# Mutating a minibinder against a YopX domain protein

The target is a YopX protein domain-containing protein from Paenibacillus sp. FSL H7-0331.

Target sequence: MRIWQVAAGDGARDCSNLFLMHDVMLISPGGLGHFGEGKDRYYVSNVEKGIVDQIANFHSGPISGDVVLLRKGKRVIAIGKIPDPPNDEYQWDESFGDVLGWDSDIVAEFNGRKVLFPS

Starting minibinder: SNEGNYSEKEKKEVLDAAREWFISKLEKGIDKAKNKEQVDKLKDILDGFQILITKEEYKKYSKKLDEVEKKVN

Structure prediction before any mutation:
């Protein structure tokens, strides 16, 4: 069992309510596609190697029952768990920004995982 | 995004905050529990999130939940 700390957004957007509403956690960049199907694209890209390593950990690290801390700075927003199979799988979605209901026309590609956030 | 640009010090501070947050929520739940279903739910929460607390704290709250279960039965 591991603890994963996940940022509730980036400098441009606060995603905390959307993660909680949709029971997900997301990591960017995702514009290079599904990590498992195209690892080489990520490693030869302009993306910093430390960030690629984080995406690799996101793809393969979390397992069912792992704890997720949704944080914003030093604040804990919510605590959740990686679900039981088959809902514990890594996902990639080219249109996940639209699913999250962002006010932008921008289609955002993300690496994602389901997370159960109990109330 | 996962793991942002946080230092190891900041990660530890968040873990300490999560432990305090979890204990506070758990204690409130224990104080308000009125039936076996609520106690069973709290036991599941304690077991599922036990990595956030010490083994001593886990034993403490597991024992408290057993005591509350006897009162509501």
């Amino acid at each position: 069992m591991r603890i994963w700390q996940v940022a509730a957004g980036d400098g441009a957007r606060d995603c905390s309510n959307l993660f909680l509403m949709h029971d997900v956690m997301l990591i960017s960049p995702g514009g290079l596609g599904h990590f498992g199907e195209g690892k080489d694209r990520y490693y030869v890209s302009n993306v910093e190697k430390g960030i690629v390593d984080q995406i690799a950990n996101f793809h393969s690290g979390p397992i069912s029952g792992d704890v997720v801390l949704l944080r914003k700075g030093k604040r804990v927003i919510a605590i959740g768990k990686i679900p039981d199979p088959p809902n514990d799988e890594y996902q990639w979605d080219e249109s996940f920004g639209d699913v999250l209901g962002w006010d932008s026309d921008i289609v955002a590609e993300f690496n994602g995982r389901k997370v159960l956030f109990p109330s | 995004s996962n793991e942002g640009n946080y230092s190891e010090k900041e990660k530890k501070e968040v873990l300490d905050a999560a432990r305090e947050w979890f204990i506070s929520k758990l204690e409130k739940g224990i104080d308000k529990a009125k039936n076996k279903e609520q106690v069973d739910k709290l036991k599941d929460i304690l077991d599922g999130f036990q990595i956030l607390i010490t083994k001593e704290e886990y034993k403490k709250y597991s024992k408290k939940l057993d005591e509350v279960e006897k009162k509501v039965n």

Every structure and outcome here is a computational prediction, not a lab measurement.

## 1. E3->D

For the E3->D variant, we'd expect binding on par with that of the starting design, our initial reference. E3, in the binder's N-terminal loop, makes a backbone-to-backbone hydrogen bond with target Q5. The shorter aspartate keeps the charge but only grazes target W4 and Q5. That hydrogen bond apparently counts for little here, and the reference keeps E3.

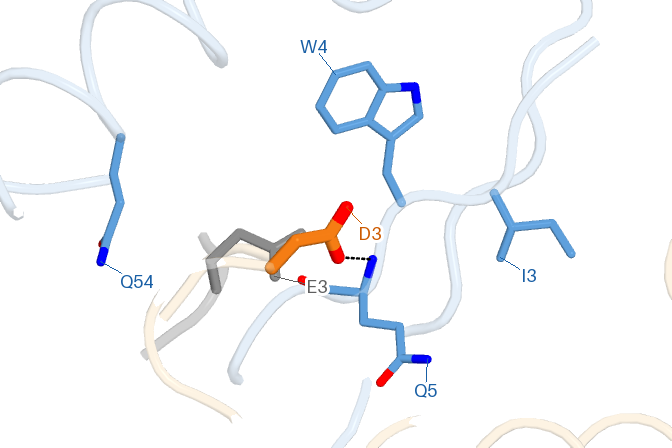
E3->D near target I3, W4, Q5 and Q54, with the old side chain in gray, the new one in orange and target residues in blue. The close-ups each come from a single predicted structure, whose polar contacts are dashed; a bond that most other predictions lack is treated as absent in the text.

## 2. K11->E and I51->A

What K11->E and I51->A do to predicted binding is weaken it. K11, in the binder's first helix, lies against target Q5 and hydrogen-bonds to it through the backbone. I51, in the second helix, rests on target M1, R2, I3 and V67.

The variant can't be placed reliably on the target. Alanine probably leaves that largely hydrophobic patch underfilled, but the charge reversal at 11 could also contribute. Neither mutation is kept.

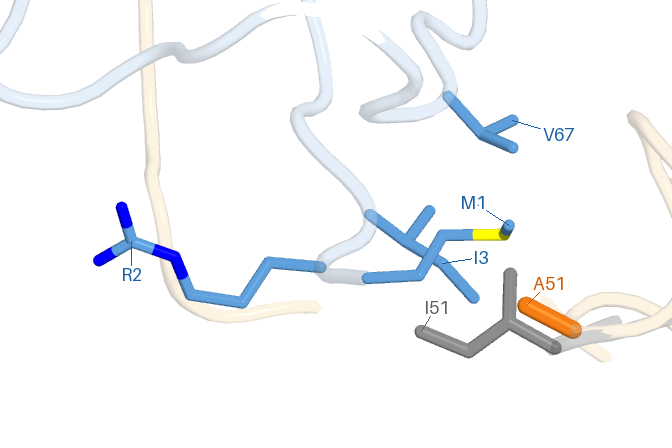
I51->A beside target M1, R2, I3 and V67.

## 3. F49->K

As for F49->K, the binder ends up with far worse predicted binding. The F49 ring, on the second helix, covers target V67, I79, G80, K81 and P118, and with lysine there is no dependable bound arrangement. A flexible, charged chain is likely a poor substitute for a flat ring on this mostly nonpolar surface, especially beside the target's own positive K81. F49 stays.

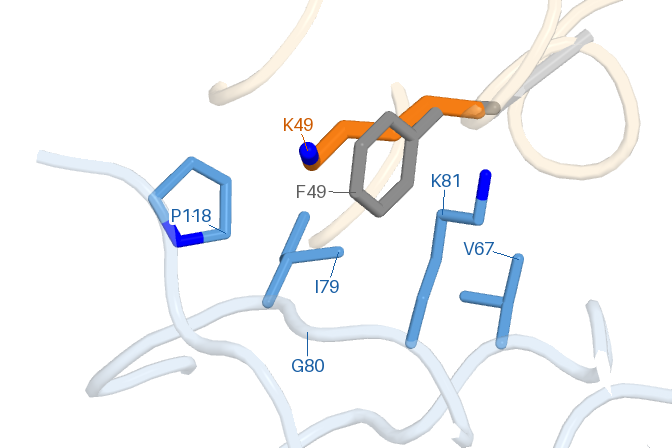
F49->K, with the variant overlaid on the earlier design's pose, near target V67, I79, G80, K81 and P118.

## 4. S1->L and L15->E

For the variant with S1->L and L15->E, we'd expect stronger binding than the reference's. At the binder's N-terminus, S1 makes backbone hydrogen bonds with target A7 and L26 and sits against I27, whereas leucine just brushes target V6 and I27. In the first helix, L15 rests on target I3, while glutamate only skims target I3, Q5 and L69. Binder E3 also loses its backbone bond to target Q5.

These thinner contacts don't explain the gain, and neither mutation can be credited alone. Both go into the new reference.

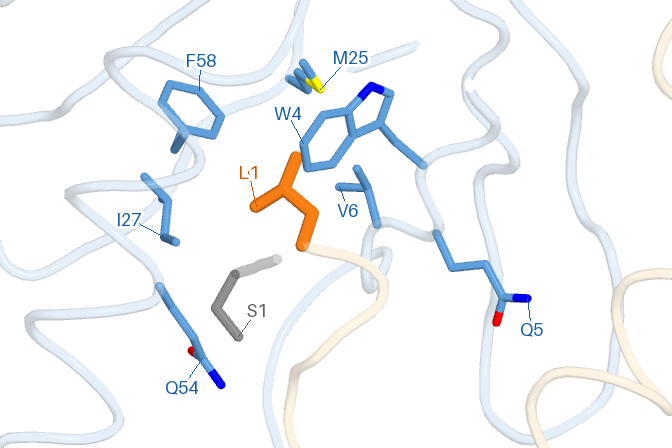
S1->L, with the old binder overlaid on the new pose, among target residues including Q5, V6, I27 and Q54.

## 5. E10->Q and I51->F

What E10->Q and I51->F do to expected binding is weaken it sharply. Binder E10, in the first helix, is in marginal contact with target R71 and K74, while binder I51 sits on target M1, R2, I3 and V67. The variant's placement is uncertain, so it has no trustworthy contacts to compare.

A rigid phenyl ring may not fit where branched isoleucine does. Neutralizing E10 could also remove an attraction to the two basic target residues. The effects can't be separated, and both mutations are dropped.

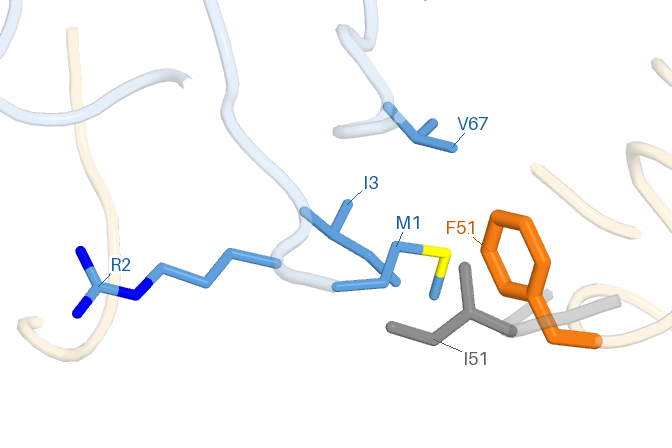
I51->F next to target M1, R2, I3 and V67.

## 6. E15->D and K25->D

As for E15->D with K25->D, the binder is predicted to end up binding far worse. Both positions are in the first helix and make only slight contact: E15 with target I3, Q5 and L69, and K25 with target S119. No convincing complex emerges for the variant.

Such light contacts don't account for so large a loss. Aspartate is a poor helix former, so adding two might unsettle this helix. The reference is unchanged.

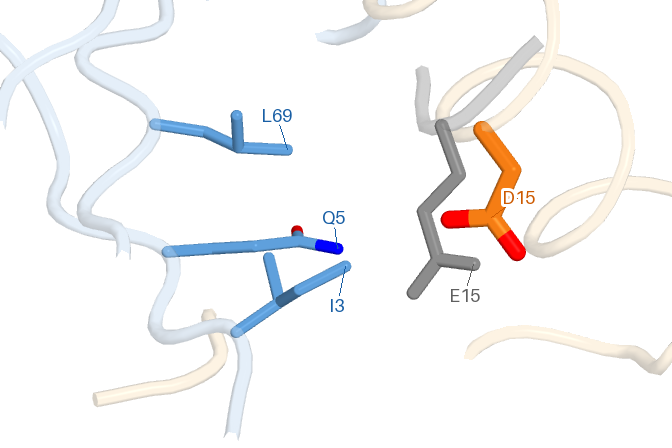
E15->D alongside target I3, Q5 and L69.

## 7. W21->K

For the W21->K variant, we'd expect binding to be stronger than the reference's. Tryptophan at this first-helix position leans on target I79. Lysine lies against both V76 and I79 of the target, and binder A18 picks up contact with V76 too.

Lysine has a long hydrocarbon stem that can cover nonpolar residues while its charged tip stays in water. Removing the bulky indole plausibly lets the helix settle more snugly against the target's strand. K21 is carried forward.

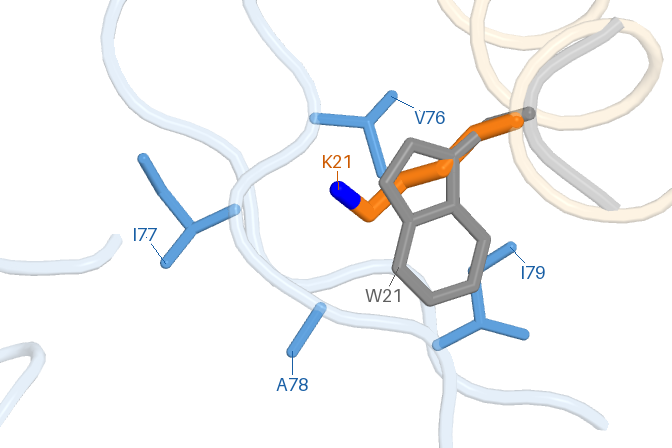
W21->K by target V76, I77, A78 and I79.

## 8. Y6->Q and F49->Y

What Y6->Q and F49->Y do to modelled binding is strengthen it. In the binder's loop, Q6 keeps the contact Y6 has with target R71 and adds a hydrogen bond to target Q5. Y49 keeps an aromatic ring on target V67, I79, G80 and K81, though it no longer lies against P118.

The loop also gains other links. Binder L1 and N2 form backbone hydrogen bonds with target A7 and G9, respectively, and binder E3 forms a salt bridge with target R71. Binder K11 stops resting against target Q5. A better-anchored loop may explain the gain, but neither mutation is isolated. Both join the reference.

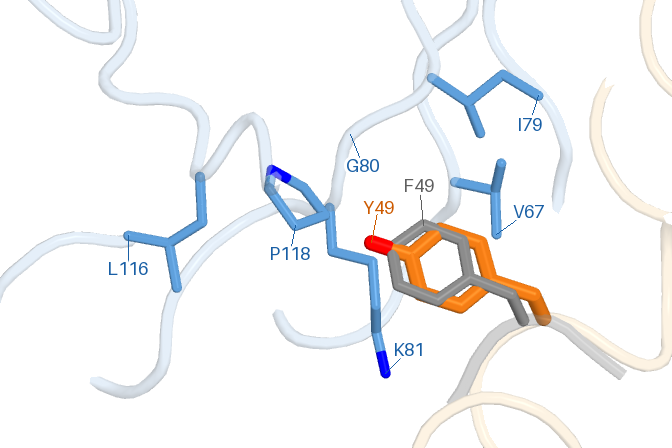
F49->Y near target V67, I79, G80, K81, L116 and P118.

## 9. Y49->E

As for Y49->E, the binder ends up with much weaker predicted binding. Where tyrosine covers target V67, I79, G80 and K81, glutamate hardly reaches V67, I79 and K81. Binder N2 also loses its backbone bond to target G9.

Even with target K81 nearby, a negative charge doesn't replace the ring. Since lysine also fares badly here, the site seems to need broad nonpolar coverage more than either charge. Y49 stays.

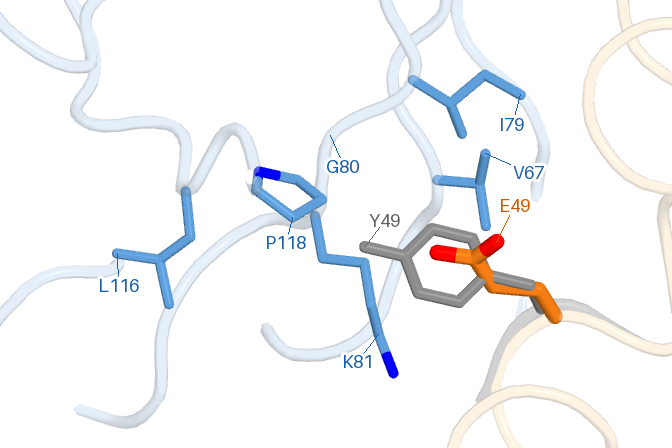
Y49->E near target V67, I79, G80, K81, L116 and P118.

## 10. F22->Y

For the F22->Y variant, we'd expect weaker binding than the reference's. Either ring at this first-helix position makes only glancing contact with target I79, so the contacts don't explain the drop. One possibility is that the added hydroxyl disturbs the binder's own packing. The reference keeps F22.

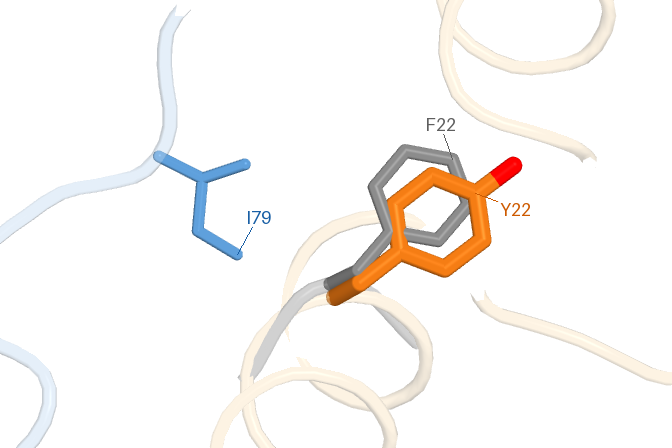
F22->Y beside target I79.

## 11. A18->G

What A18->G does to predicted binding is leave it about as it is. The methyl group of A18, in the first helix, sits against target L69 and V76, while glycine only skims target L69, V76 and I79. Hydrogen bonds from binder N2 and the G4 backbone to target Q54 also disappear.

Those losses have little apparent cost, which suggests the methyl is a minor contributor. With nothing gained, A18 stays.

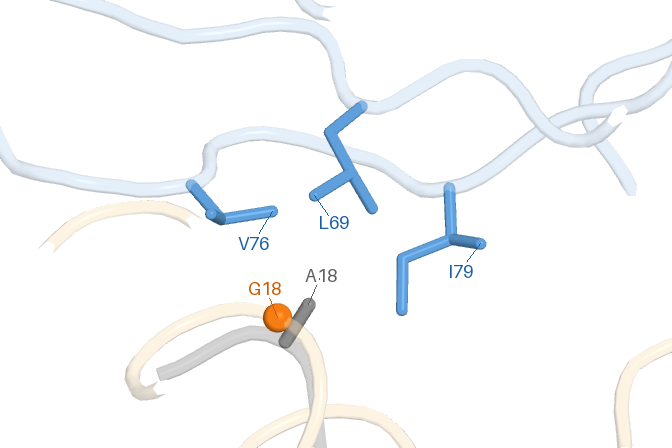
A18->G near target L69, V76 and I79.

## 12. E3->D

As for E3->D on the current reference, the binder is expected to end up binding better. Like glutamate, aspartate rests on target A7 and forms a salt bridge with target R71. The new contacts are its neighbors': binder L1 reaches target F19, and binder N2 meets target I51.

Holding the same salt bridge with a shorter side chain may draw the loop into a closer fit. This mutation makes little difference in variant 1, where the loop sits differently and lacks that bridge, so its value seems to depend on context. D3 is carried forward.

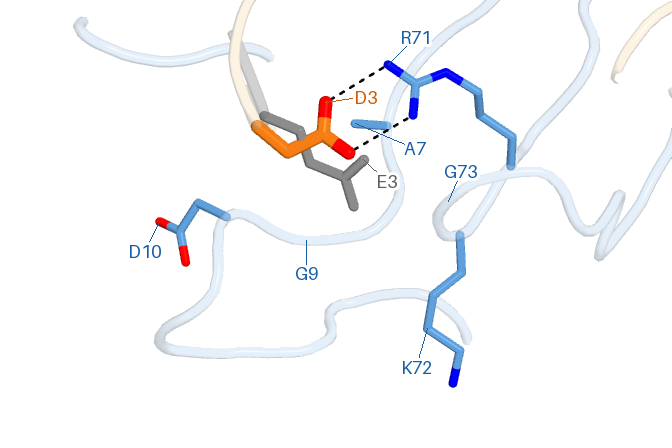
E3->D among target A7, G9, D10, R71, K72 and G73.

## 13. I51->S

For the I51->S variant, we'd expect binding to be weaker than the reference's. Binder I51 spans target M1, R2, I3 and V67, but serine retains only I3. Binder L1 also loses target F19, and the hydrogen bonds from binder N2 to target Q54 and from the binder G48 backbone to target K81 are gone.

A small polar side chain probably leaves the patch exposed and loosens the wider interface. That fits the alanine result in variant 2, this time without a second mutation. The reference keeps I51.

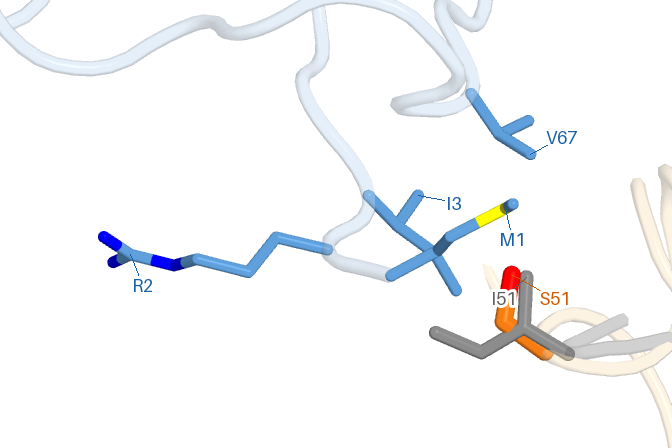
I51->S beside target M1, R2, I3 and V67.

## 14. L52->F

What L52->F does to predicted binding is weaken it greatly. L52, in the second helix, nestles among target I3, V67 and I79. Phenylalanine keeps those contacts and adds target L69, and binder Q6 gains a hydrogen bond to target R71.

However, binder K21 comes off target I79 and binder I51 comes off target V67. The larger ring seems to wedge its neighbors away, so its extra contact doesn't mean a better fit. L52 stays.

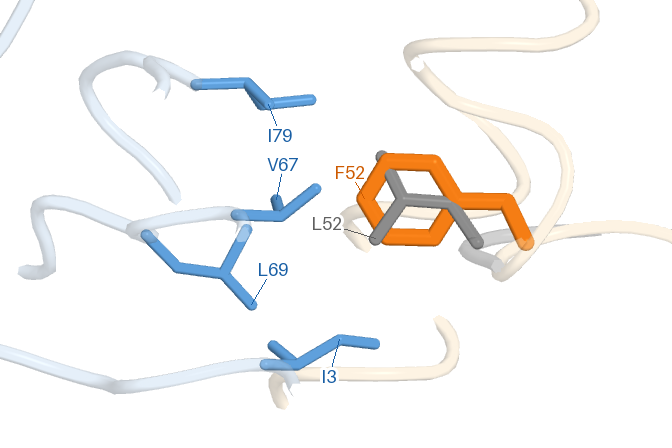
L52->F among target I3, V67, L69 and I79.

## 15. L52->Y

As for L52->Y, the binder ends up far worse in predicted binding. Leucine's contacts with target I3, V67 and I79 give way to a complex that can't be modelled with confidence. Tyrosine likely shares phenylalanine's bulk problem and also brings a hydroxyl into a greasy site. It isn't kept.

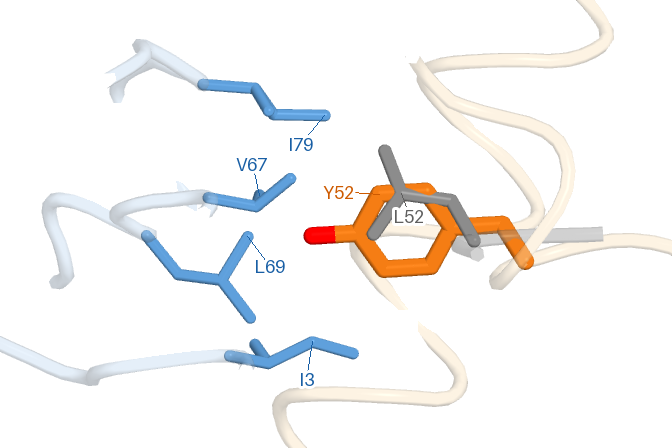
L52->Y among target I3, V67, L69 and I79.

## 16. L52->D

For the L52->D variant, we'd expect far weaker binding than the reference's. Again, no reliable placement is found. Aspartate is smaller than the rings, but burying its charge among target I3, V67 and I79 would be costly. Taken together, the three substitutions suggest this site selects for both shape and hydrophobicity. L52 remains.

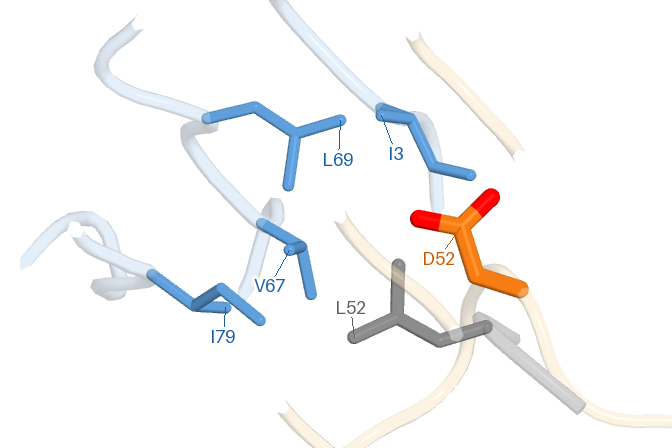
L52->D, with the variant overlaid on the earlier design's pose, near target I3, V67, L69 and I79.

## 17. L1->I and Y49->V

What L1->I and Y49->V do to expected binding is cut it severely. In the reference, binder L1 makes backbone hydrogen bonds with target A7 and L26 and sits among G9, D10, R13, C15, F19 and F110. Isoleucine keeps much of this and adds target A8, but loses R13, C15 and the bond to A7.

V49 keeps target V67 and K81 but gives up I79 and G80, and binder K21 also loses I79. Valine may be too small to replace the ring, though the altered N-terminus could share the blame. Neither mutation is kept.

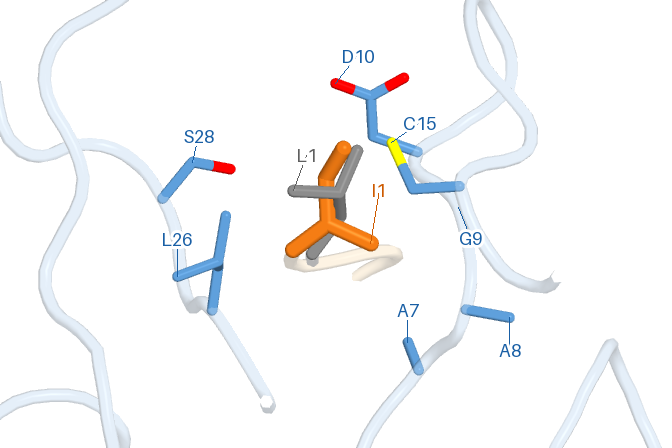
L1->I near target A7, A8, G9, D10, C15, L26 and S28.

## The final design and what the target wants

The best design overall is variant 12, which carries S1->L, E3->D, Y6->Q, L15->E, W21->K and F49->Y. It has a confidently modelled interface and is predicted to bind far better than the starting design.

Final sequence: LNDGNQSEKEKKEVEDAAREKFISKLEKGIDKAKNKEQVDKLKDILDGYQILITKEEYKKYSKKLDEVEKKVN

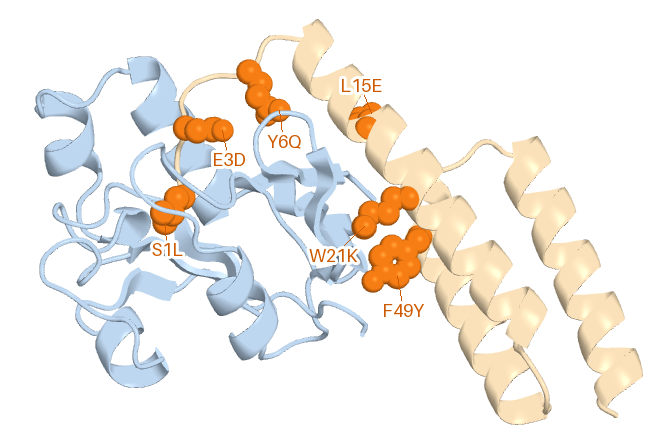
The final complex, with the target in pale blue, the binder in pale orange and side chains that differ from the start as orange spheres.

The predictions favor a closely fitted hydrophobic anchor on the binder's second helix, covering target I3, V67 and I79. That means an aromatic ring at 49, isoleucine at 51 and leucine at 52. Avoid charges at 49 and 52, aromatic bulk at 52 and a small polar residue at 51. Valine at 49 and alanine or phenylalanine at 51 also look unfavorable, though each appears only alongside another mutation.

On the binder's first helix, the predictions prefer lysine to tryptophan at 21, next to target V76 and I79, and phenylalanine to tyrosine at 22. Position 18 tolerates alanine or glycine, while paired aspartates at 15 and 25 are best avoided. Binder E13 and V14 contact the target around K74 but are untested.

In the binder's N-terminal loop, the favored design tucks L1 against target F19 and F110, pairs the short acidic D3 with target R71, and hydrogen-bonds Q6 to target Q5. L1 and Q6 each arrive with a second mutation, so their individual value is less certain than that of D3, whose predicted benefit appears only once the loop is positioned for its salt bridge.